Reading substitutions at a nanobody interface

The target is a U2A'/phosphoprotein 32 family A C-terminal domain-containing protein from Mollusca.

Target sequence: MALTEAKSGARARWSLAYSNLAGPPVELTRKYGNIIEELDMSNNRVSDLRFLADFPKLNTLVVDHNAIHSHVKIPYMPGLHTIWLNHNSVKNLGIFLETLSKNCPNLRYLSLMNNEAAPSYFNGGTLQQYTEFRYLVISSLSKLEYLDFQPVTQQERREAEKAYSIKVKKKTSKGSIKKSSTENLS

Starting nanobody, numbered sequentially rather than by an antibody scheme: QVQLQESGGGLVQPGGSLRLSCAASGFTSYYVVMYWVRQAPGEGREWVSVILLYSGDTYYADSVKGRFTIARDNVKNTLYLLMDSLKSDDTAVYYCAALEFDSSSGRARQHWGQGTQVTVSS

Here is the predicted structure of the unmutated complex.
């Protein structure tokens, strides 16, 4: 079988960009799913991320320019640290972040530029809307280090915790820290 | 290892133009994002423009959209910021910055140049 020659040169990074795909081909998944660490599916028709369960070593997913919506289903992916989701169709940030925080608890790098739910600094939202967007995302993803390719600063994390403190602190301790009323600062 | 060096700053009148350059070398990661970031005196850093090197996608802050252009010369490994219709509010130190995403460690590495001064003064 020709598959054995390919295994000796194992490939950790794959790009399927511009391939008119709804998901990775079954042959690729079967042959390489257990070893792929980086998958680029940018500029395709992806709307369902349940296929990620077939990539247990995946740490980096690029799905820019796809059809991912707020209710996208994501399997549990504790090893996934990077998701780039620019130019998708996320409309309801709260629903999306609930799914993401549950299924990608160790996410460090996220981008959501040019999604309807994310009036990011680069896509025409007001500064206040952008700040509110950043604070909600930061409070929902406790390990996030970069959002929209900009660092999550210590100051931002403090302000996000003030704005959403009850939500963040319920997971880590019982009750000594109060919700901040400073949500309009920035 | 990674080296970023800006040039092209200077003094220019309002309405004028400048081209900033950033000579870049030493990247080892496939997924690299490059930026122009500016800092006016006494203010925080402001992200101006971003290019995703792996795809060529570009993004601009609303404050510069339509006036600034980010561009890359792959042969010279040089990033440019073409600045037109300059205003006094554009006065700042401009930094070239980069993020390398290292899939083996799951970490990003951030790199900064030393900055180049742009002054828009009448």
């Amino acid at each position: 079988m020709a598959l054995t020659e390919a295994k000796s040169g194992a490939r950790a990074r794959w790009s399927l960009a511009y391939s008119n795909l709804a998901g990775p081909p079954v042959e690729l998944t079967r042959k390489y799913g257990n070893i792929i660490e980086e998958l680029d599916m940018s500029n395709n028709r992806v709307s369902d991320l349940r296929f990620l369960a077939d990539f247990p070593k995946l740490n980096t997913l690029v799905v820019d320019h796809n059809a991912i919506h707020s209710h996208v289903k994501i399997p549990y992916m504790p090893g996934l640290h990077t998701i780039w989701l620019n130019h998708n169709s996320v409309k309801n940030l709260g629903i999306f972040l609930e799914t993401l925080s549950k299924n990608c608890p160790n996410l460090r790098y996220l981008s959501l530029m040019n999604n309807e739910a994310a009036p990011s600094y680069f896509n025409g939202g007001t500064l206040q809307q952008y700040t509110e967007f950043r604070y909600l995302v930061i409070s929902s993803l406790s390990k996030l280090e970069y959002l929209d390719f900009q660092p999550v600063t210590q100051q931002e994390r403090r302000e996000a915790e003030k704005a959403y403190s009850i939500k963040v602190k319920k997971k880590t301790s019982k009750g000594s820290i109060k919700k901040s009323s400073t949500e309009n600062l920035s | 290892q990674v080296q970023l060096q800006e040039s092209g700053g200077g003094l220019v009148q309002p309405g004028g133009s400048l081209r900033l350059s950033c000579a870049a070398s030493g990247f080892t990661s496939y997924y690299v994002v490059m930026y122009w970031v500016r800092q006016a005196p006494g203010e925080g850093r402001e992200w101006v423009s971003v290019i995703l090197l792996y795809s060529g996608d570009t993004y601009y802050a609303d404050s510069v959209k339509g006036r600034f252009t980010i561009a890359r010369d792959n042969v010279k490994n040089t990033l440019y910021l073409l600045m037109d219709s300059l205003k006094s509010d554009d006065t700042a130190v401009y930094y070239c910055a980069a993020l390398e995403f290292d899939s083996s460690s799951g970490r990003a590495r951030q790199h900064w140049g030393q900055g180049t001064q742009v002054t828009v003064s009448s």

All structures here are predicted, and the binding outcomes are computed from their interfaces rather than measured.

What happens when the binder takes S105W and G106D in CDR3?

Prediction: The mutant ranks about level with the starting design, which is kept. Binder S105 only grazes target R108, and tryptophan finds no lasting partner. Position 106 hydrogen bonds to the same arginine through its backbone, which aspartate can do as well as glycine.

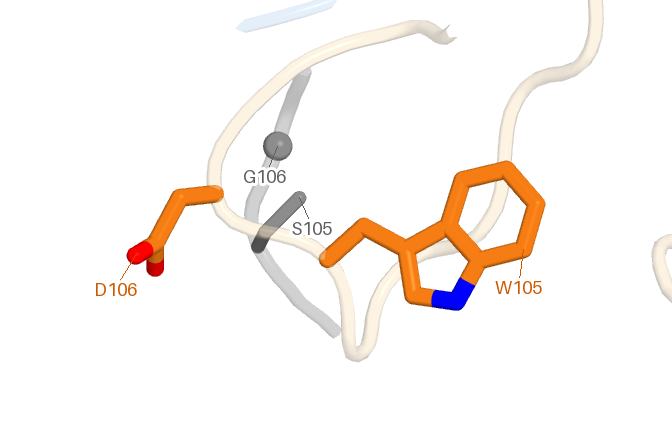
G106D and S105W, with the old binder laid onto the new pose; close-ups show old side chains in gray, new ones in orange and target residues in blue, though none is near enough to draw here. Each close-up shows one of several predicted models, with close polar atoms joined by dashes; the text follows the consensus of the predictions, so the two can differ.

How does the binder fare with V33Y in CDR1 and R107D in CDR3?

Prediction: It is predicted to bind worse, and both substitutions are dropped. Binder V33 rests against target F149, while binder R107 forms a salt bridge with target E145. The mutant has no reliable pose, but tyrosine may crowd F149, and aspartate may repel E145.

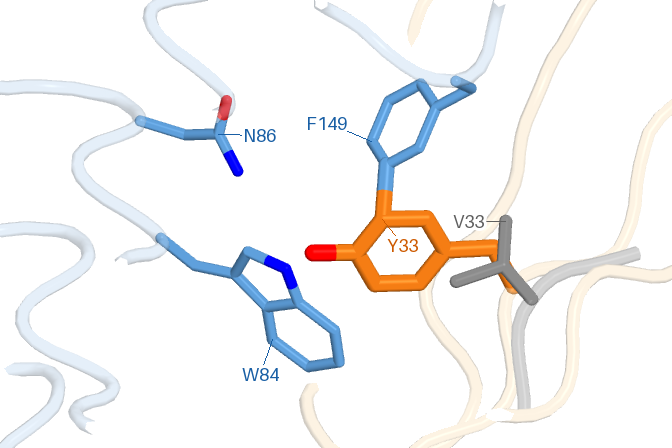
V33Y with target W84, N86 and F149.

What about Y35K in CDR1 together with D57I in CDR2?

Prediction: This pair scores below the starting design. Binder Y35 lightly touches target F149, and binder D57 hydrogen bonds to target H65. Lysine would bring a charge to a nonpolar spot, and isoleucine's side chain cannot hydrogen bond, but the new complex is too uncertain to confirm either explanation.

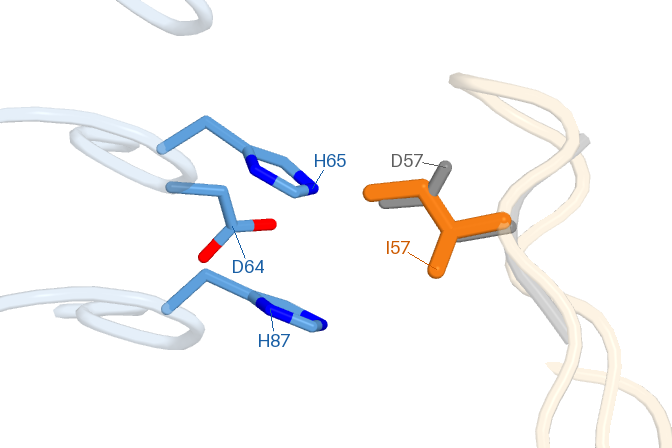
D57I with target D64, H65 and H87.

Where does a mutant with Y59K in CDR2 and S103H in CDR3 rank?

Prediction: It ranks far worse. Binder Y59 hydrogen bonds to target H87 and lies against H87, M113 and F122, while binder S103 hydrogen bonds to target E38 and N59. Lysine lacks the flat ring and histidine may need too much room, though no dependable pose emerges to test this.

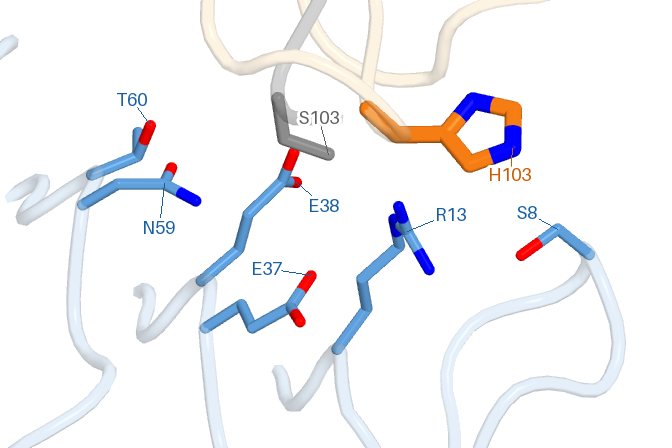
S103H with target residues including E37, E38, N59 and T60.

What follows from the neighbouring CDR3 substitutions R107K and A108L?

Prediction: The mutant is expected to be a weaker binder. Lysine keeps the positive charge but loses the salt bridge to target E145. Leucine reaches target Y146, yet alanine's backbone hydrogen bond to target Y109 disappears. The added nonpolar contact may not repay these losses.

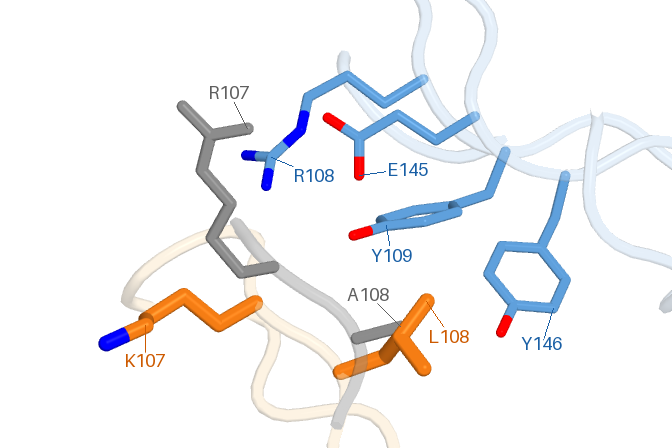
A108L and R107K with target R108, Y109, E145 and Y146.

How do Y30R and V33F, both in CDR1, affect the binder?

Prediction: It scores far below the starting design, still the best design so far. Binder Y30 leans on target R13, so arginine would bring like charges together. Phenylalanine, like the earlier tyrosine, may be too bulky for valine's place beside target F149. Both are inferences, since the mutant cannot be placed confidently.

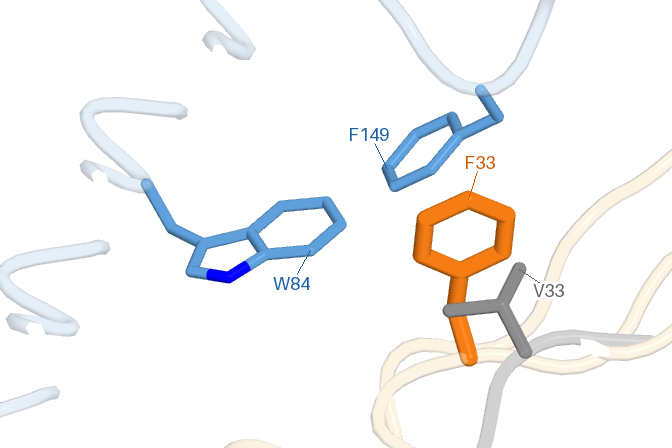
V33F with target W84 and F149.

What if the binder takes Y54N in CDR2 and S103T in CDR3?

Prediction: It is predicted to bind far better and becomes the best design so far. Asparagine gives up tyrosine's packing against target V62 and W84 and its hydrogen bond to D64. Meanwhile, binder V33 and L52 gain contact with target W84, and binder Y31 with target D40, suggesting that the loops settle closer. Threonine keeps the hydroxyl that bonds to target E38 and adds contact with E37, though the backbone bond to target N59 goes. Neither substitution can be credited alone.

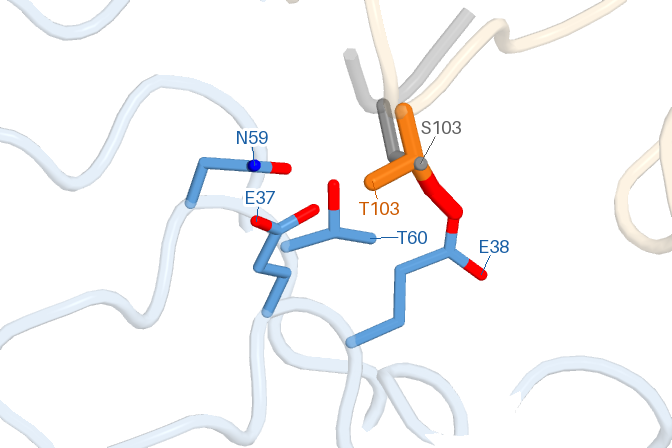
S103T with target E37, E38, N59 and T60.

What comes of adding S104P and R109Y in CDR3?

Prediction: The mutant ranks better, and both substitutions are carried forward. Direct contacts explain little: neither old residue has a steady partner, proline just brushes target E37, and the new tyrosine holds nothing. Elsewhere, binder Y31 gains a hydrogen bond to target D40, and the backbone of binder T103 bonds to target N59. Proline may stiffen the loop in a useful shape, but its effect is not isolated.

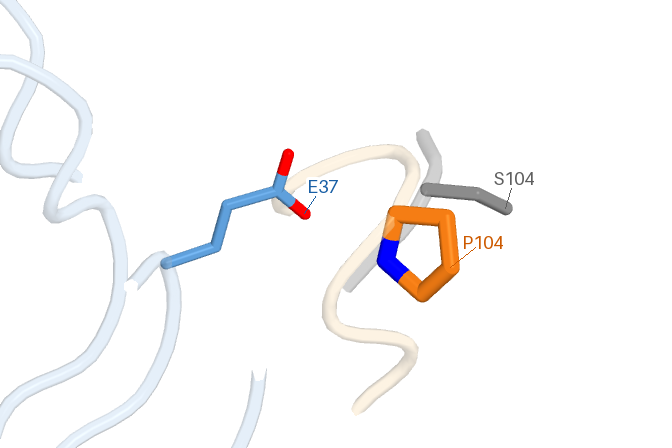
S104P with target E37.

How does this design respond to D57S in CDR2 and R107K in CDR3?

Prediction: Its rank is essentially unchanged, and the pair is not adopted. Serine removes a negative charge near target D64 but forfeits the hydrogen bond to H65, and lysine again loses the bridge to target E145. New hydrogen bonds from binder N54 and S55 to target D40 and Y18, respectively, may compensate. The salt bridge appears dispensable in this setting.

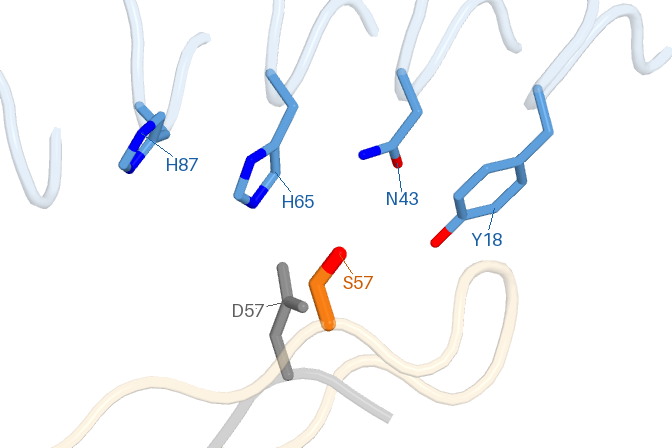
D57S with target Y18, N43, H65 and H87.

What is the effect of Y59I in CDR2 with G106E in CDR3?

Prediction: A much weaker binder is expected. Glutamate gains a salt bridge to target R108 and a hydrogen bond to H81. Isoleucine touches target N86 and M113 but loses tyrosine's hydrogen bond to H87 and its contact with F122. The two bonds gained with S104P and R109Y also vanish, so the losses plausibly outweigh the new charge pair.

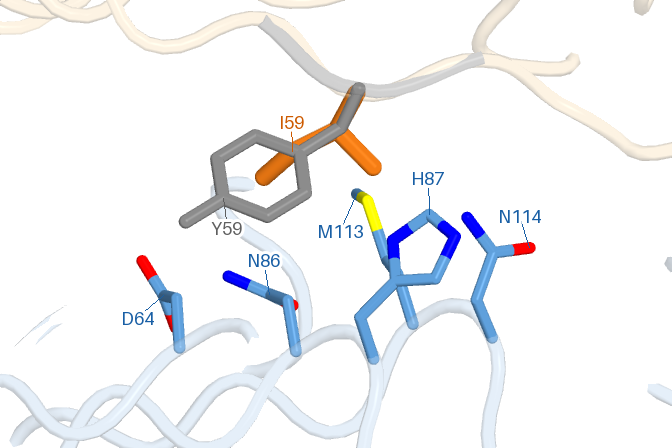
Y59I with target D64, N86, H87, M113 and N114, the old binder laid onto the new pose.

How does Y30R in CDR1 do alongside L52S in CDR2?

Prediction: This mutant ranks far worse than the best design so far. Arginine loses tyrosine's contact with target R13 and only skims S15. Binder L52 spans target W84 and F149, whereas the small, polar serine hardly reaches W84, probably leaving that aromatic patch poorly covered.

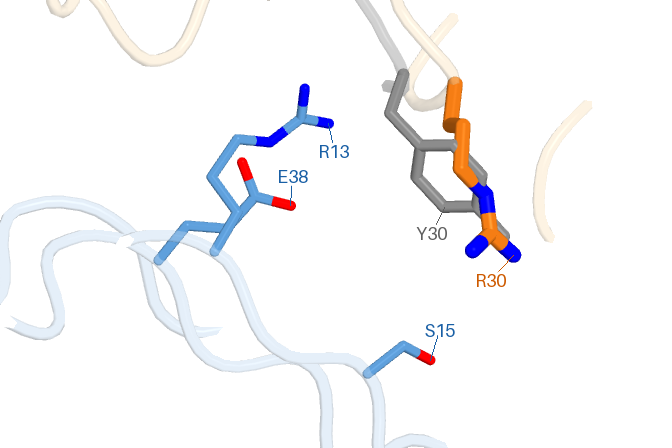
Y30R with target R13, S15 and E38.

What do L52P in CDR2 and R107Y in CDR3 bring?

Prediction: The mutant is predicted to bind worse. Proline retains leucine's contacts with target W84 and F149. Tyrosine still lies against target R108, without the like charge, but cannot form a salt bridge with E145. Binder Y31 also loses its bond to target D40, and binder L99 its contact with target F149, so the cost may be partly indirect.

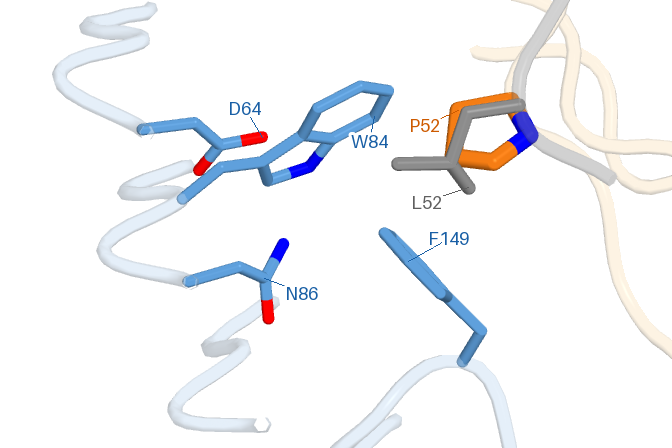
L52P with target D64, W84, N86 and F149.

What happens with two valines, Y59V in CDR2 and F101V in CDR3?

Prediction: The pair scores far below the best design so far. Binder F101 nestles among target T82, W84, Y109 and F149, and binder Y59 covers target M113 and F122. Valine is nonpolar but probably too short to replace either ring. No trustworthy pose shows its contacts.

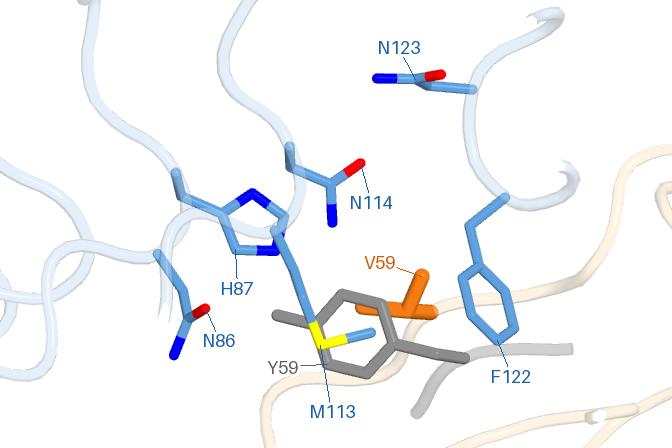
Y59V with target residues including H87, M113 and F122.

How does the binder rank with Y31K in CDR1 and Q110Y in CDR3?

Prediction: It ranks worse. Lysine forms salt bridges with target E38 and D40 and still touches W84, but loses tyrosine's contact with V62. At binder position 110, the hydrogen bond to target Y146 is lost. Charged groups shed water at a cost, so the new bridges may be worth less than the interactions they replace.

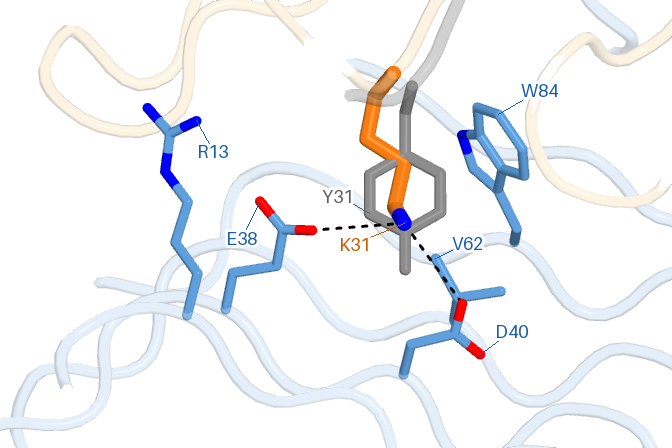
Y31K with target R13, E38, D40, V62 and W84.

What if Y31K is paired with L99D in CDR3?

Prediction: The mutant is predicted to bind far worse. Binder L99 sits against target Y146 and F149, rings that offer aspartate no countercharge. The larger drop than with the previous Y31K pairing points toward L99D, although neither mutant isolates it and this pose is unreliable.

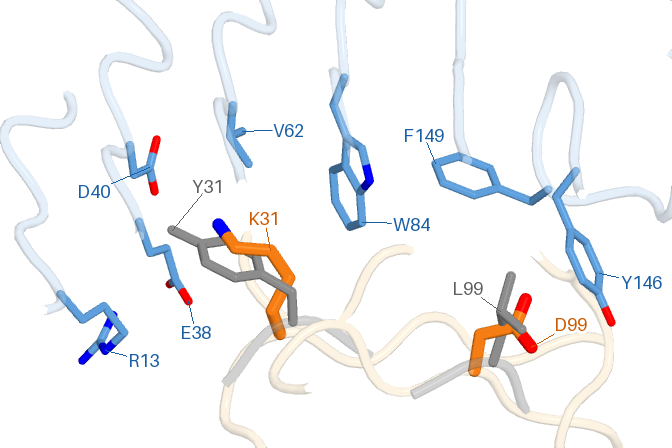
Y31K and L99D laid onto the earlier design's pose, with target residues including E38, D40, W84, Y146 and F149.

Where do Y35D in CDR1 and L52N in CDR2 leave the binder?

Prediction: It is expected to be a far weaker binder. Binder Y35 contacts target F149 and hydrogen bonds to its backbone, while binder L52 covers target W84 and F149. The mutant's placement is uncertain, but both substitutions put polar groups where nonpolar packing seems preferred.

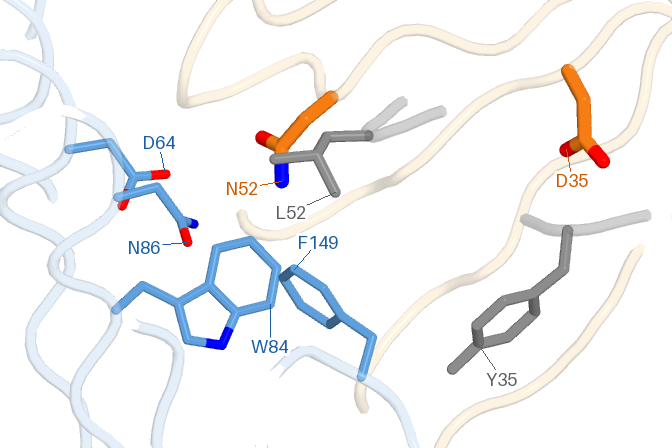
L52N and Y35D with target D64, W84, N86 and F149.

What results from Y59V in CDR2 with A108S in CDR3?

Prediction: The mutant ranks far worse. Valine cannot supply tyrosine's hydrogen bond to target H87, and serine adds polarity where alanine meets target Y109. With no reliable pose the blame stays open, though every mutant replacing binder Y59 falls steeply, whatever its other substitution.

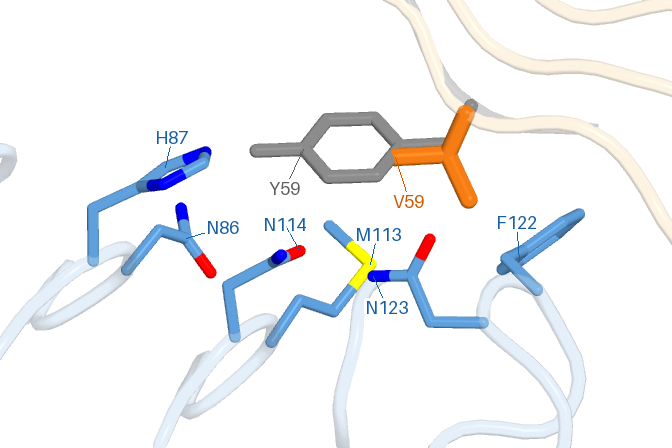
Y59V laid onto the earlier design's pose, with target residues including H87, M113 and F122.

The best design overall carries Y54N, S103T, S104P and R109Y. It ranks far better than the start, and its interface is predicted with confidence.

Final sequence: QVQLQESGGGLVQPGGSLRLSCAASGFTSYYVVMYWVRQAPGEGREWVSVILLNSGDTYYADSVKGRFTIARDNVKNTLYLLMDSLKSDDTAVYYCAALEFDTPSGRAYQHWGQGTQVTVSS

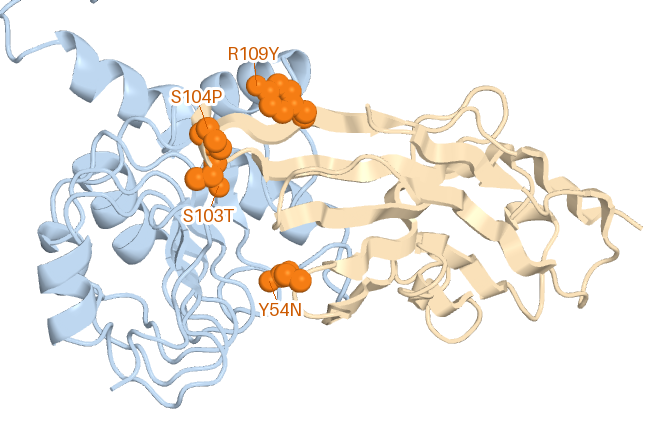
The final complex, with the target pale blue, the binder pale orange and side chains that differ from the start as orange spheres.

The predictions favor a binder that covers the target's aromatic W84, Y109, Y146 and F149 with well-fitted nonpolar side chains: compact V33 and A108, leucines at 52 and 99, and rings at 35 and 101. They also favor binder tyrosines at 30, against target R13; at 31, across target E38, D40, V62 and W84; and especially at 59, beside target H87, M113 and F122. CDR3 adds backbone hydrogen bonds to target R108 and Y109, and binder Q110 bonds to target Y146.

Because the substitutions come in pairs, preferences at single positions remain inferences. The favored pairs in the binder are a smaller asparagine at 54 with a threonine at 103 that bonds to target E38, and proline at 104 with tyrosine at 109. The predictions argue against large rings at 33, arginine at 30, polar or charged groups at 35, 52 and 99, and giving up a well-packed tyrosine, even in a mutant that gains salt bridges.